The target, an mRNA interferase from Eubacteriales, presents a site of mixed chemistry. Leucine, isoleucine and tryptophan side chains lie across helices and loops, interspersed with charged and polar groups. A binder has to cover the nonpolar surface while leaving those groups with a partner or with access to water. The starting design is a helical minibinder of 78 residues. All structures and outcomes here are computed predictions, plausible but untested by experiment.

Target sequence: MSMIPVNRKFLRGDIYYANLEPHLGSEQGGIRPVVVVQNNTANCYSPNLIVAPVTSNTAKKPDHQAHVLVDSNRAFLQPSMILAESVQTISKGRLIRPMGRLSIPELIRLNYALLYQLDLNEWVWRKEAYERYLRYHC

Starting binder: MSEEDKKKLEELAKEHLELIDEVESQDDYDEKDYEKIEETLQQIMEILFKNPDVQEKLKKNPNLANLFRSMGIPVEDN

Computed backbone of the complex, before any changes:
């Protein structure tokens, strides 16, 4: 049952619980959180959203740069991982209920994970972004 | 890429990282701070997406191509 108010504004970084069934091919399926990843203007007028699915299986390829680790907070009951490699378009009708919104640092990491898939993150901020990553994880 | 584009890209990347460091050092964030970060990122992507290798990767990943096209960044149609 959908708990989404009529005329809701969908913002990039918003998190929703969604039913991704039925799914096709290599699409992520199941009932799971998704993160809105398209810009705010397109969100308002489209019957669809471009989203990245979230999994609680944080042990699967945790070092993959297309995965964004997020800690538990108001939106997630346990540590979770955004799968930026699995971006897909879904109908707004698949949304079940709002779950909150990513923090700004989490949104920034999501942007990098999206660009990583195009081999773009190495050139622009390889040295400084890499040094910040090492500082945080060492 | 051209030398002009490389120089511009390095300037944008430095500005972009400085904006990120400023946001991450604060207890609160301002939506206007994030808007500046997104603006510099979009300028960076407009340069990077001139690379034909990037456009070829986008052709192989229509979901990503649709996303970046929805953000107003040039994506080749074929």
């Amino acid at each position: 049952m959908s708990m989404i108010p009529v005329n809701r504004k969908f913002l990039r970084g918003d998190i929703y619980y969604a039913n991704l069934e039925p799914h096709l091919g290599s699409e992520q399926g199941g009932i799971r959180p998704v993160v809105v990843v398209q810009n705010n203007t397109a969100n308002c007028y489209s019957p669809n959203l471009i989203v990245a699915p979230v999994t609680s299986n944080t042990a699967k390829k945790p070092d993959h740069q297309a995965h964004v680790l997020v800690d538990s907070n108001r939106a997630f009951l346990q540590p979770s991982m955004i799968l930026a490699e699995s971006v897909q378009t879904i109908s707004k009708g698949r949304l079940i209920r709002p779950m909150g919104r990513l923090s700004i640092p989490e949104l920034i990491r999501l942007n990098y994970a999206l660009l990583y898939q195009l081999d773009l993150n190495e050139w622009v901020w390889r040295k400084e972004a890499y040094e910040r990553y090492l500082r945080y994880h060492c | 890429m051209s030398e002009e584009d490389k120089k511009k890209l390095e300037e944008l990347a430095k500005e972009h990282l400085e904006l990120i460091d400023e946001v991450e050092s604060q207890d609160d964030y301002d939506e206007k701070d994030y808007e500046k970060i997104e603006e510099t990122l979009q300028q960076i992507m407009e340069i990077l997406f001139k690379n034909p290798d990037v456009q070829e990767k986008l052709k192989k990943n229509p979901n990503l191509a649709n996303l970046f096209r929805s953000m107003g960044i040039p994506v080749e149609d074929n």

Each trial modifies the reference, the best design so far, and is compared with it.

## Trial 1: H16R and I44Y

Together, H16R and I44Y are predicted to diminish binding sharply. In the reference, binder H16 on helix 1 and I44 on helix 2 both rest against target W125, and I44 also meets target V124. The variant has no reliable placement, so neither substitution can be singled out.

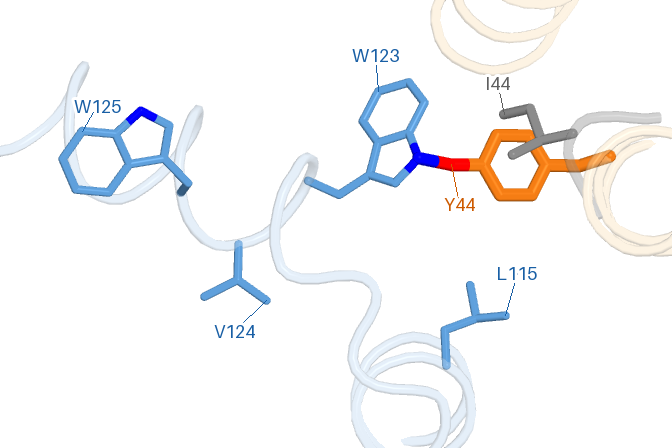
I44Y, with the old side chain in gray, the new one in orange, and target L115, W123, V124 and W125 in blue. Here and below, any dashes link polar atoms that lie close in one sampled model; a bond that most other predictions lack is treated as absent in the text.

## Trial 2: K57L

With K57L, predicted affinity decreases greatly. The helix 3 lysine lies against target L118 and forms a salt bridge with target D119. The variant's binding geometry is uncertain, but leucine cannot pair with a carboxylate, which is a likely cause.

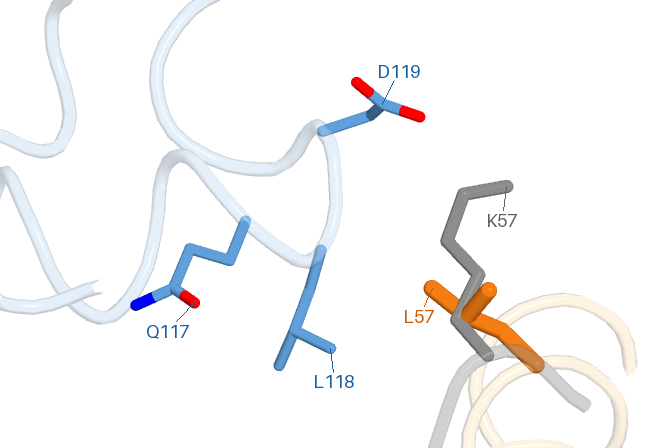
K57L laid onto the reference pose, beside target Q117, L118 and D119.

## Trial 3: E24H

E24H comes out behind in the prediction. The helix 1 glutamate touches target P105, whereas histidine meets target H137. Neighboring contacts rearrange, and binder I20 and Y29 lose target I108 and I104, respectively. That lost packing may outweigh the gains elsewhere.

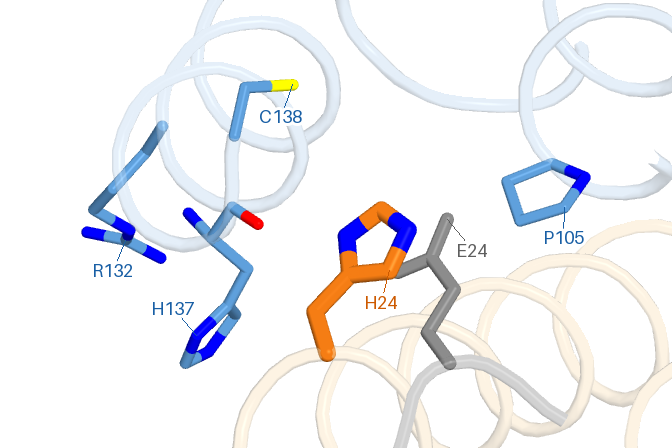
E24H with target P105, R132 and H137.

## Trial 4: L67F

Predicted binding is reduced by L67F. On helix 4, the leucine sits among target V37, Q38, I50 and L114, and phenylalanine keeps all but Q38. Both residues are hydrophobic, so the flat, larger ring probably matches the shape of this patch less well.

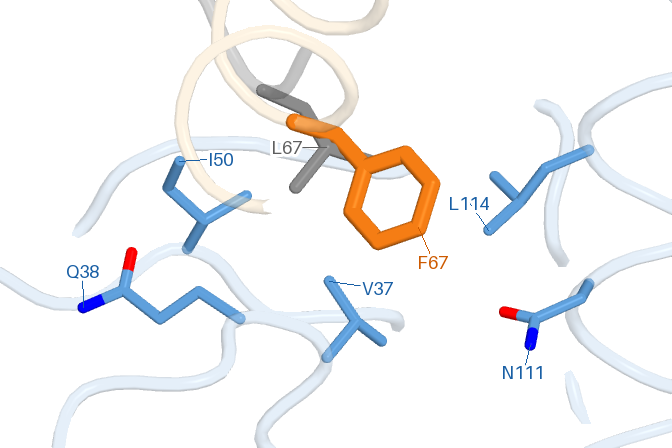
L67F among target V37, Q38, I50 and L114.

## Trial 5: L58I

L58I falls far behind the reference in the prediction. Either isomer contacts target L118 from helix 3, although binder F68 loses target L115 in the variant. Branching closer to the backbone may disturb local packing, but the contacts do not explain so large an effect.

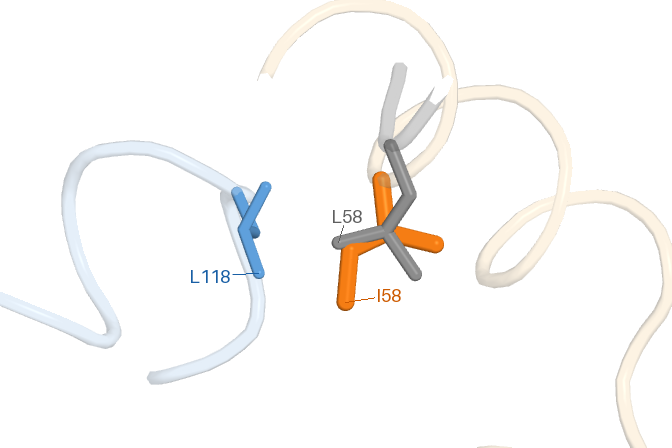
L58I beside target L118.

## Trial 6: L64H

L64H is predicted to diminish binding. This helix 4 leucine lies against target Q117 and L118. Histidine keeps the L118 contact and hydrogen-bonds to the Q117 backbone, but the binder shifts, and its I20, Y29 and Y34 lose nonpolar contacts. The new bond apparently does not make up for the leucine's hydrophobic fit.

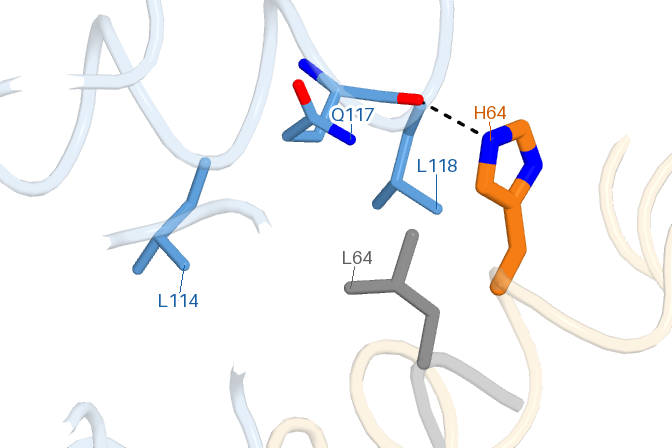
L64H with target L114, Q117 and L118.

## Trial 7: V23L

V23L leaves predicted binding essentially unchanged. Both side chains reach target I104 from helix 1. The binder moves, bringing its H16 onto target I108 while its E38 loses polar bonds to target R12 and N111. Such gains and losses may cancel, and the starting design remains the reference.

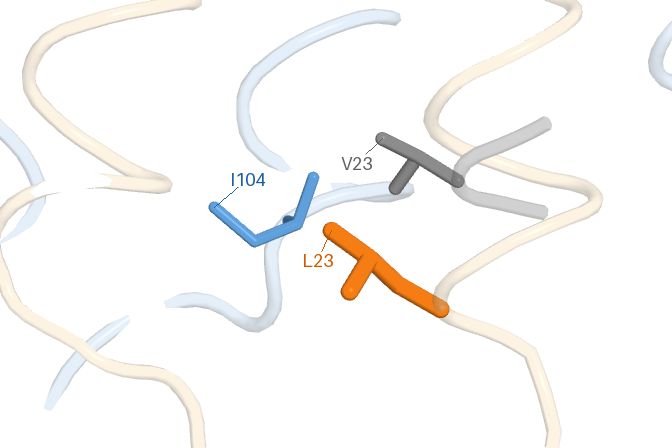
V23L next to target I104.

## Trial 8: V54F

Predicted affinity decreases steeply with V54F. The helix 3 valine contacts target L120, and no dependable pose emerges once it is replaced. The ring may be too bulky for the space available.

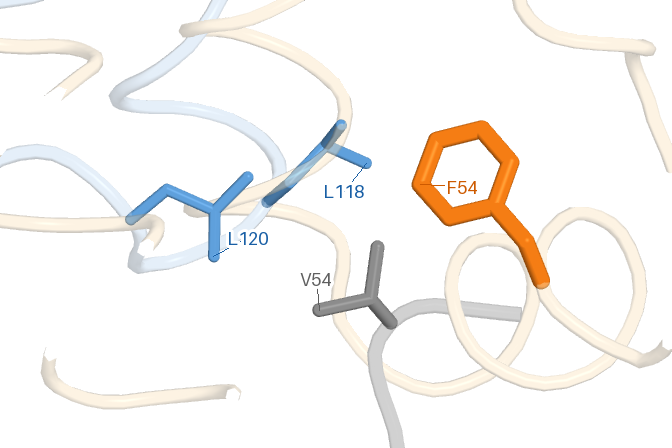
V54F superimposed on the reference pose, with target L118 and L120.

## Trial 9: N61H

N61H is predicted to boost binding. In the loop before helix 4, asparagine only grazes target Q117, while histidine brushes both Q117 and L118. The ring may cover a little more of the surface, though such light contacts give no firm explanation. N61H is carried forward in the new reference.

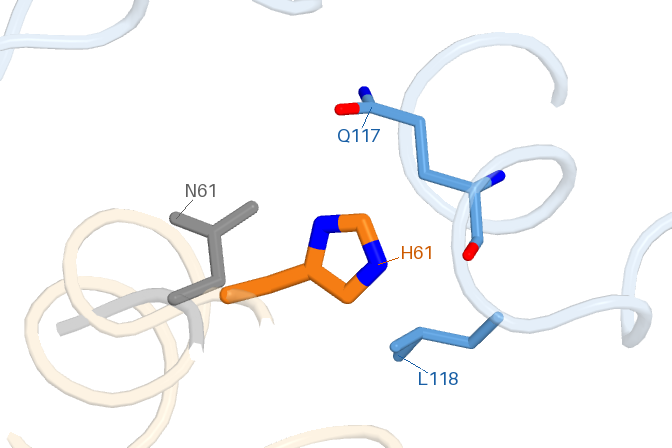
N61H near target Q117 and L118.

## Trial 10: L64W

With L64W, predicted binding is greatly reduced. Tryptophan retains target Q117 and L118 and extends to target V87 and L114. Meanwhile, binder F49 loses target L118 and binder L67 loses target L114. The indole seems to gain its contacts by displacing its neighbors. Taken with L64H, this suggests that both size and polarity matter here.

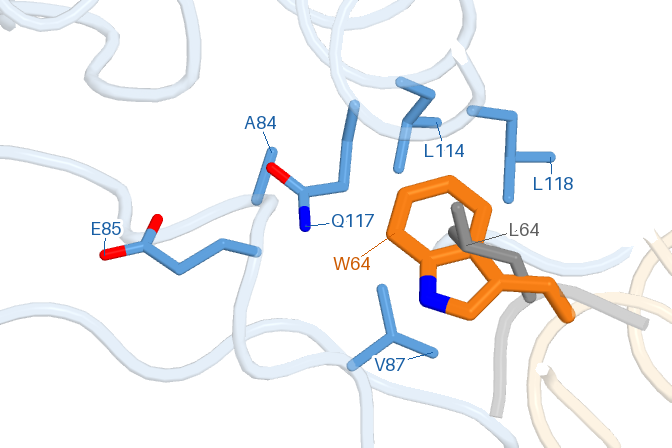
L64W with target V87, L114, Q117 and L118.

## Trial 11: D21T and Y29D

The pair D21T and Y29D comes out ahead in the prediction. Binder D21 forms a salt bridge with target R132 in the starting model but has no persistent partner in the current reference, and neither does threonine. In the loop after helix 1, binder Y29 covers target S103, I104 and P105. Aspartate gives up P105 and adds a hydrogen bond to the I104 backbone.

Backbone NH groups at the start of a helix, where target I104 sits, often suit a carboxylate. That is a plausible source of the gain, but neither substitution is tested alone. Both join N61H in the reference.

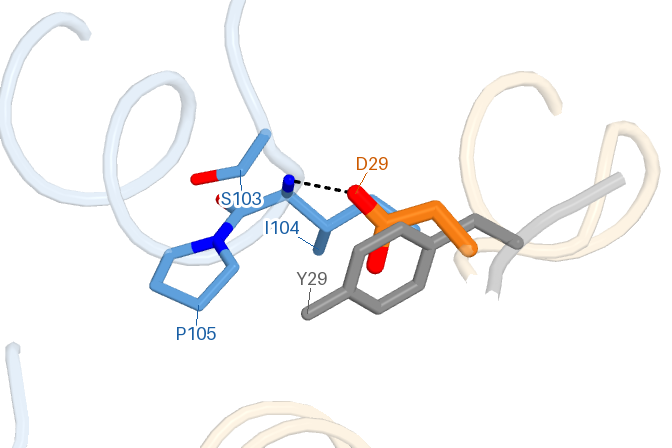
Y29D beside target S103, I104 and P105.

## Trial 12: Y34R

Predicted affinity decreases with Y34R. In the current reference, this helix 2 tyrosine lies against target R101 and I104 and hydrogen-bonds to the backbone of target L102. Arginine preserves these contacts but brings a positive charge close to R101, so repulsion is a likely cost. Binder L9 and A13 also lose target W123.

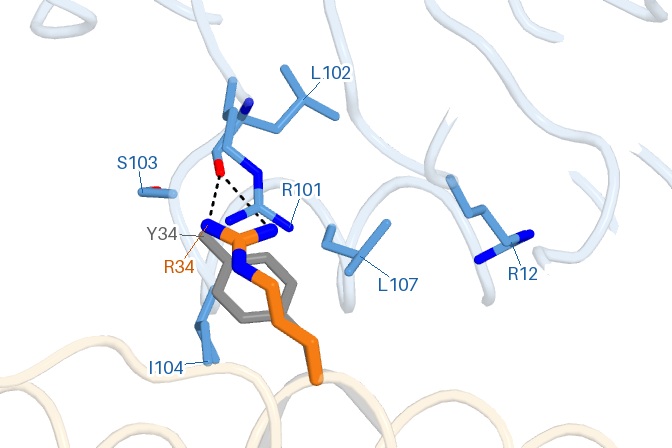
Y34R with target R12, R101, L102 and I104.

## Trial 13: A13M

A13M is predicted to diminish binding. Alanine and methionine both touch target W123 from helix 1, and contacts elsewhere stay the same. The longer side chain finds no new partner, and the contacts leave the loss unexplained.

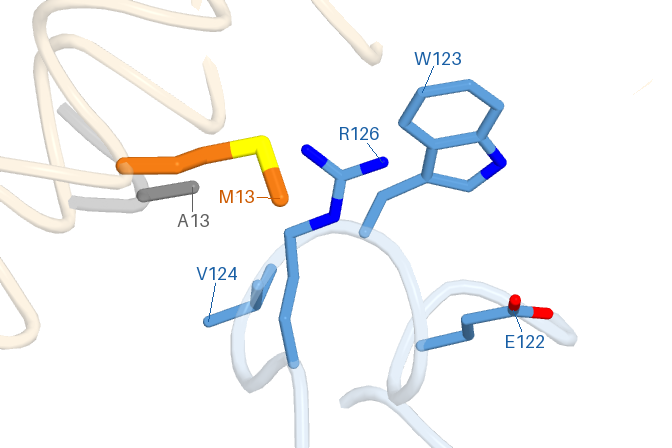
A13M near target E122, W123 and V124.

## Trial 14: V54L

V54L reduces predicted binding. Leucine still meets target L120, but the nearby binder K57 loses target L118, and binder I20 loses target W125. Together with V54F, this suggests limited room, with a greater penalty for the larger replacement.

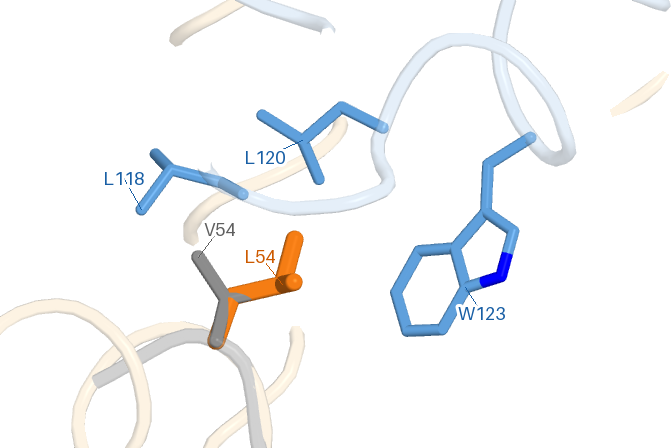
V54L with target L118, L120 and W123.

## Trial 15: Y34R and E76K

Combined, Y34R and E76K come out behind in the prediction. Binder position 76, in the terminal loop, has no lasting target contact with either charge. Binder R34 again sits close to target R101, and binder D29 loses its hydrogen bond to target I104. Since Y34R also trails alone, it probably accounts for the result, and E76K does not rescue it.

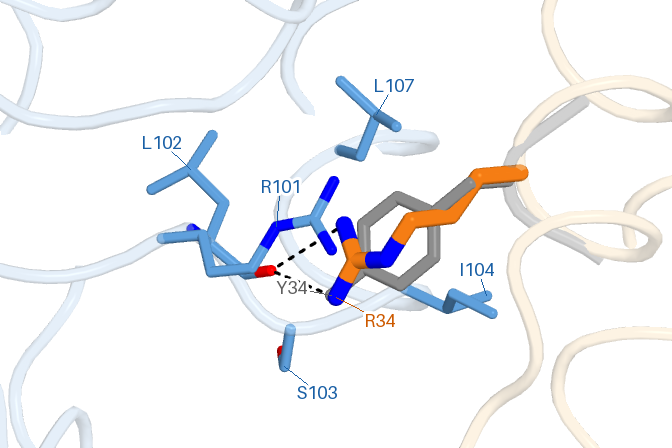
Y34R alongside target R101, L102, I104 and L107.

## Trial 16: E31K

For E31K, predicted affinity decreases. The helix 2 glutamate forms a salt bridge with target R101, whereas lysine only skims target L11. Binder D29 and Y34 also lose their hydrogen bonds to the target backbone. The charge pair may help hold this whole end of the interface in position.

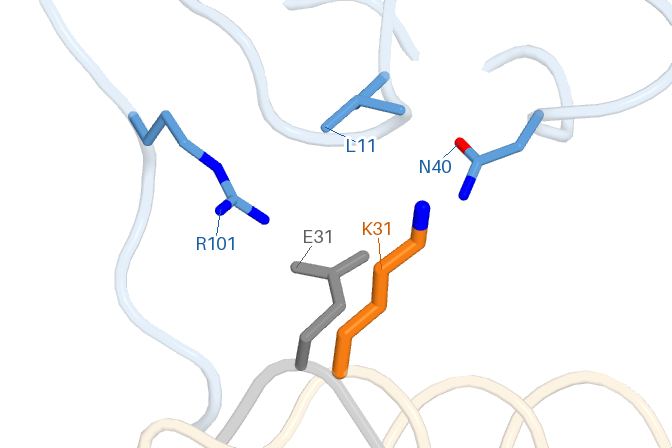
E31K with target L11, N40 and R101.

## The resulting design

The best design overall is the reference from trial 11. It carries D21T, Y29D and N61H, its interface is modelled with confidence, and its predicted binding is improved over the start.

Final binder: MSEEDKKKLEELAKEHLELITEVESQDDDDEKDYEKIEETLQQIMEILFKNPDVQEKLKKHPNLANLFRSMGIPVEDN

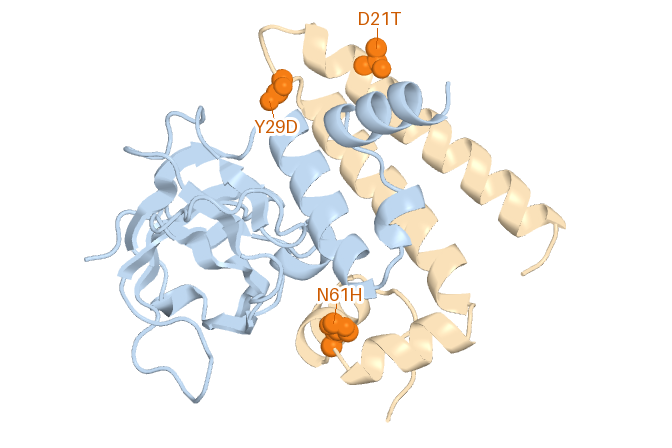
The whole final complex, with the target in pale blue, the binder in pale orange and the D21T, Y29D and N61H side chains as orange spheres.

## What the target wants

The predictions favor closely fitted nonpolar side chains around target L118 and L120, supplied by binder L48, F49, V54, L58 and L64, with binder L67 on the patch around target I50 and L114. Valine is preferred at position 54 and leucine at 58, 64 and 67. Added bulk at 54, 64 or 67, altered branching at 58 and a polar ring at 64 all reduce predicted binding. Binder helices 1 and 2 cover target I104, I108, W123 and W125. There, position 13 does better as alanine than as methionine, while position 23 accepts valine or leucine.

Around this packing, the predictions favor complementary charges: binder K57 opposite target D119, and binder E31 opposite target R101, with an uncharged tyrosine at binder position 34. They disfavor removing the charge at 57 or placing a positive one at 31 or 34.

Both predicted gains involve binder loops, although Y29D is tested only alongside D21T. In the final model, binder D29 and H61 hydrogen-bond to the backbone of target I104 and Q117, respectively. The favored binder therefore keeps its hydrophobic fit and salt bridges, and offers polar loop side chains to the target's exposed backbone.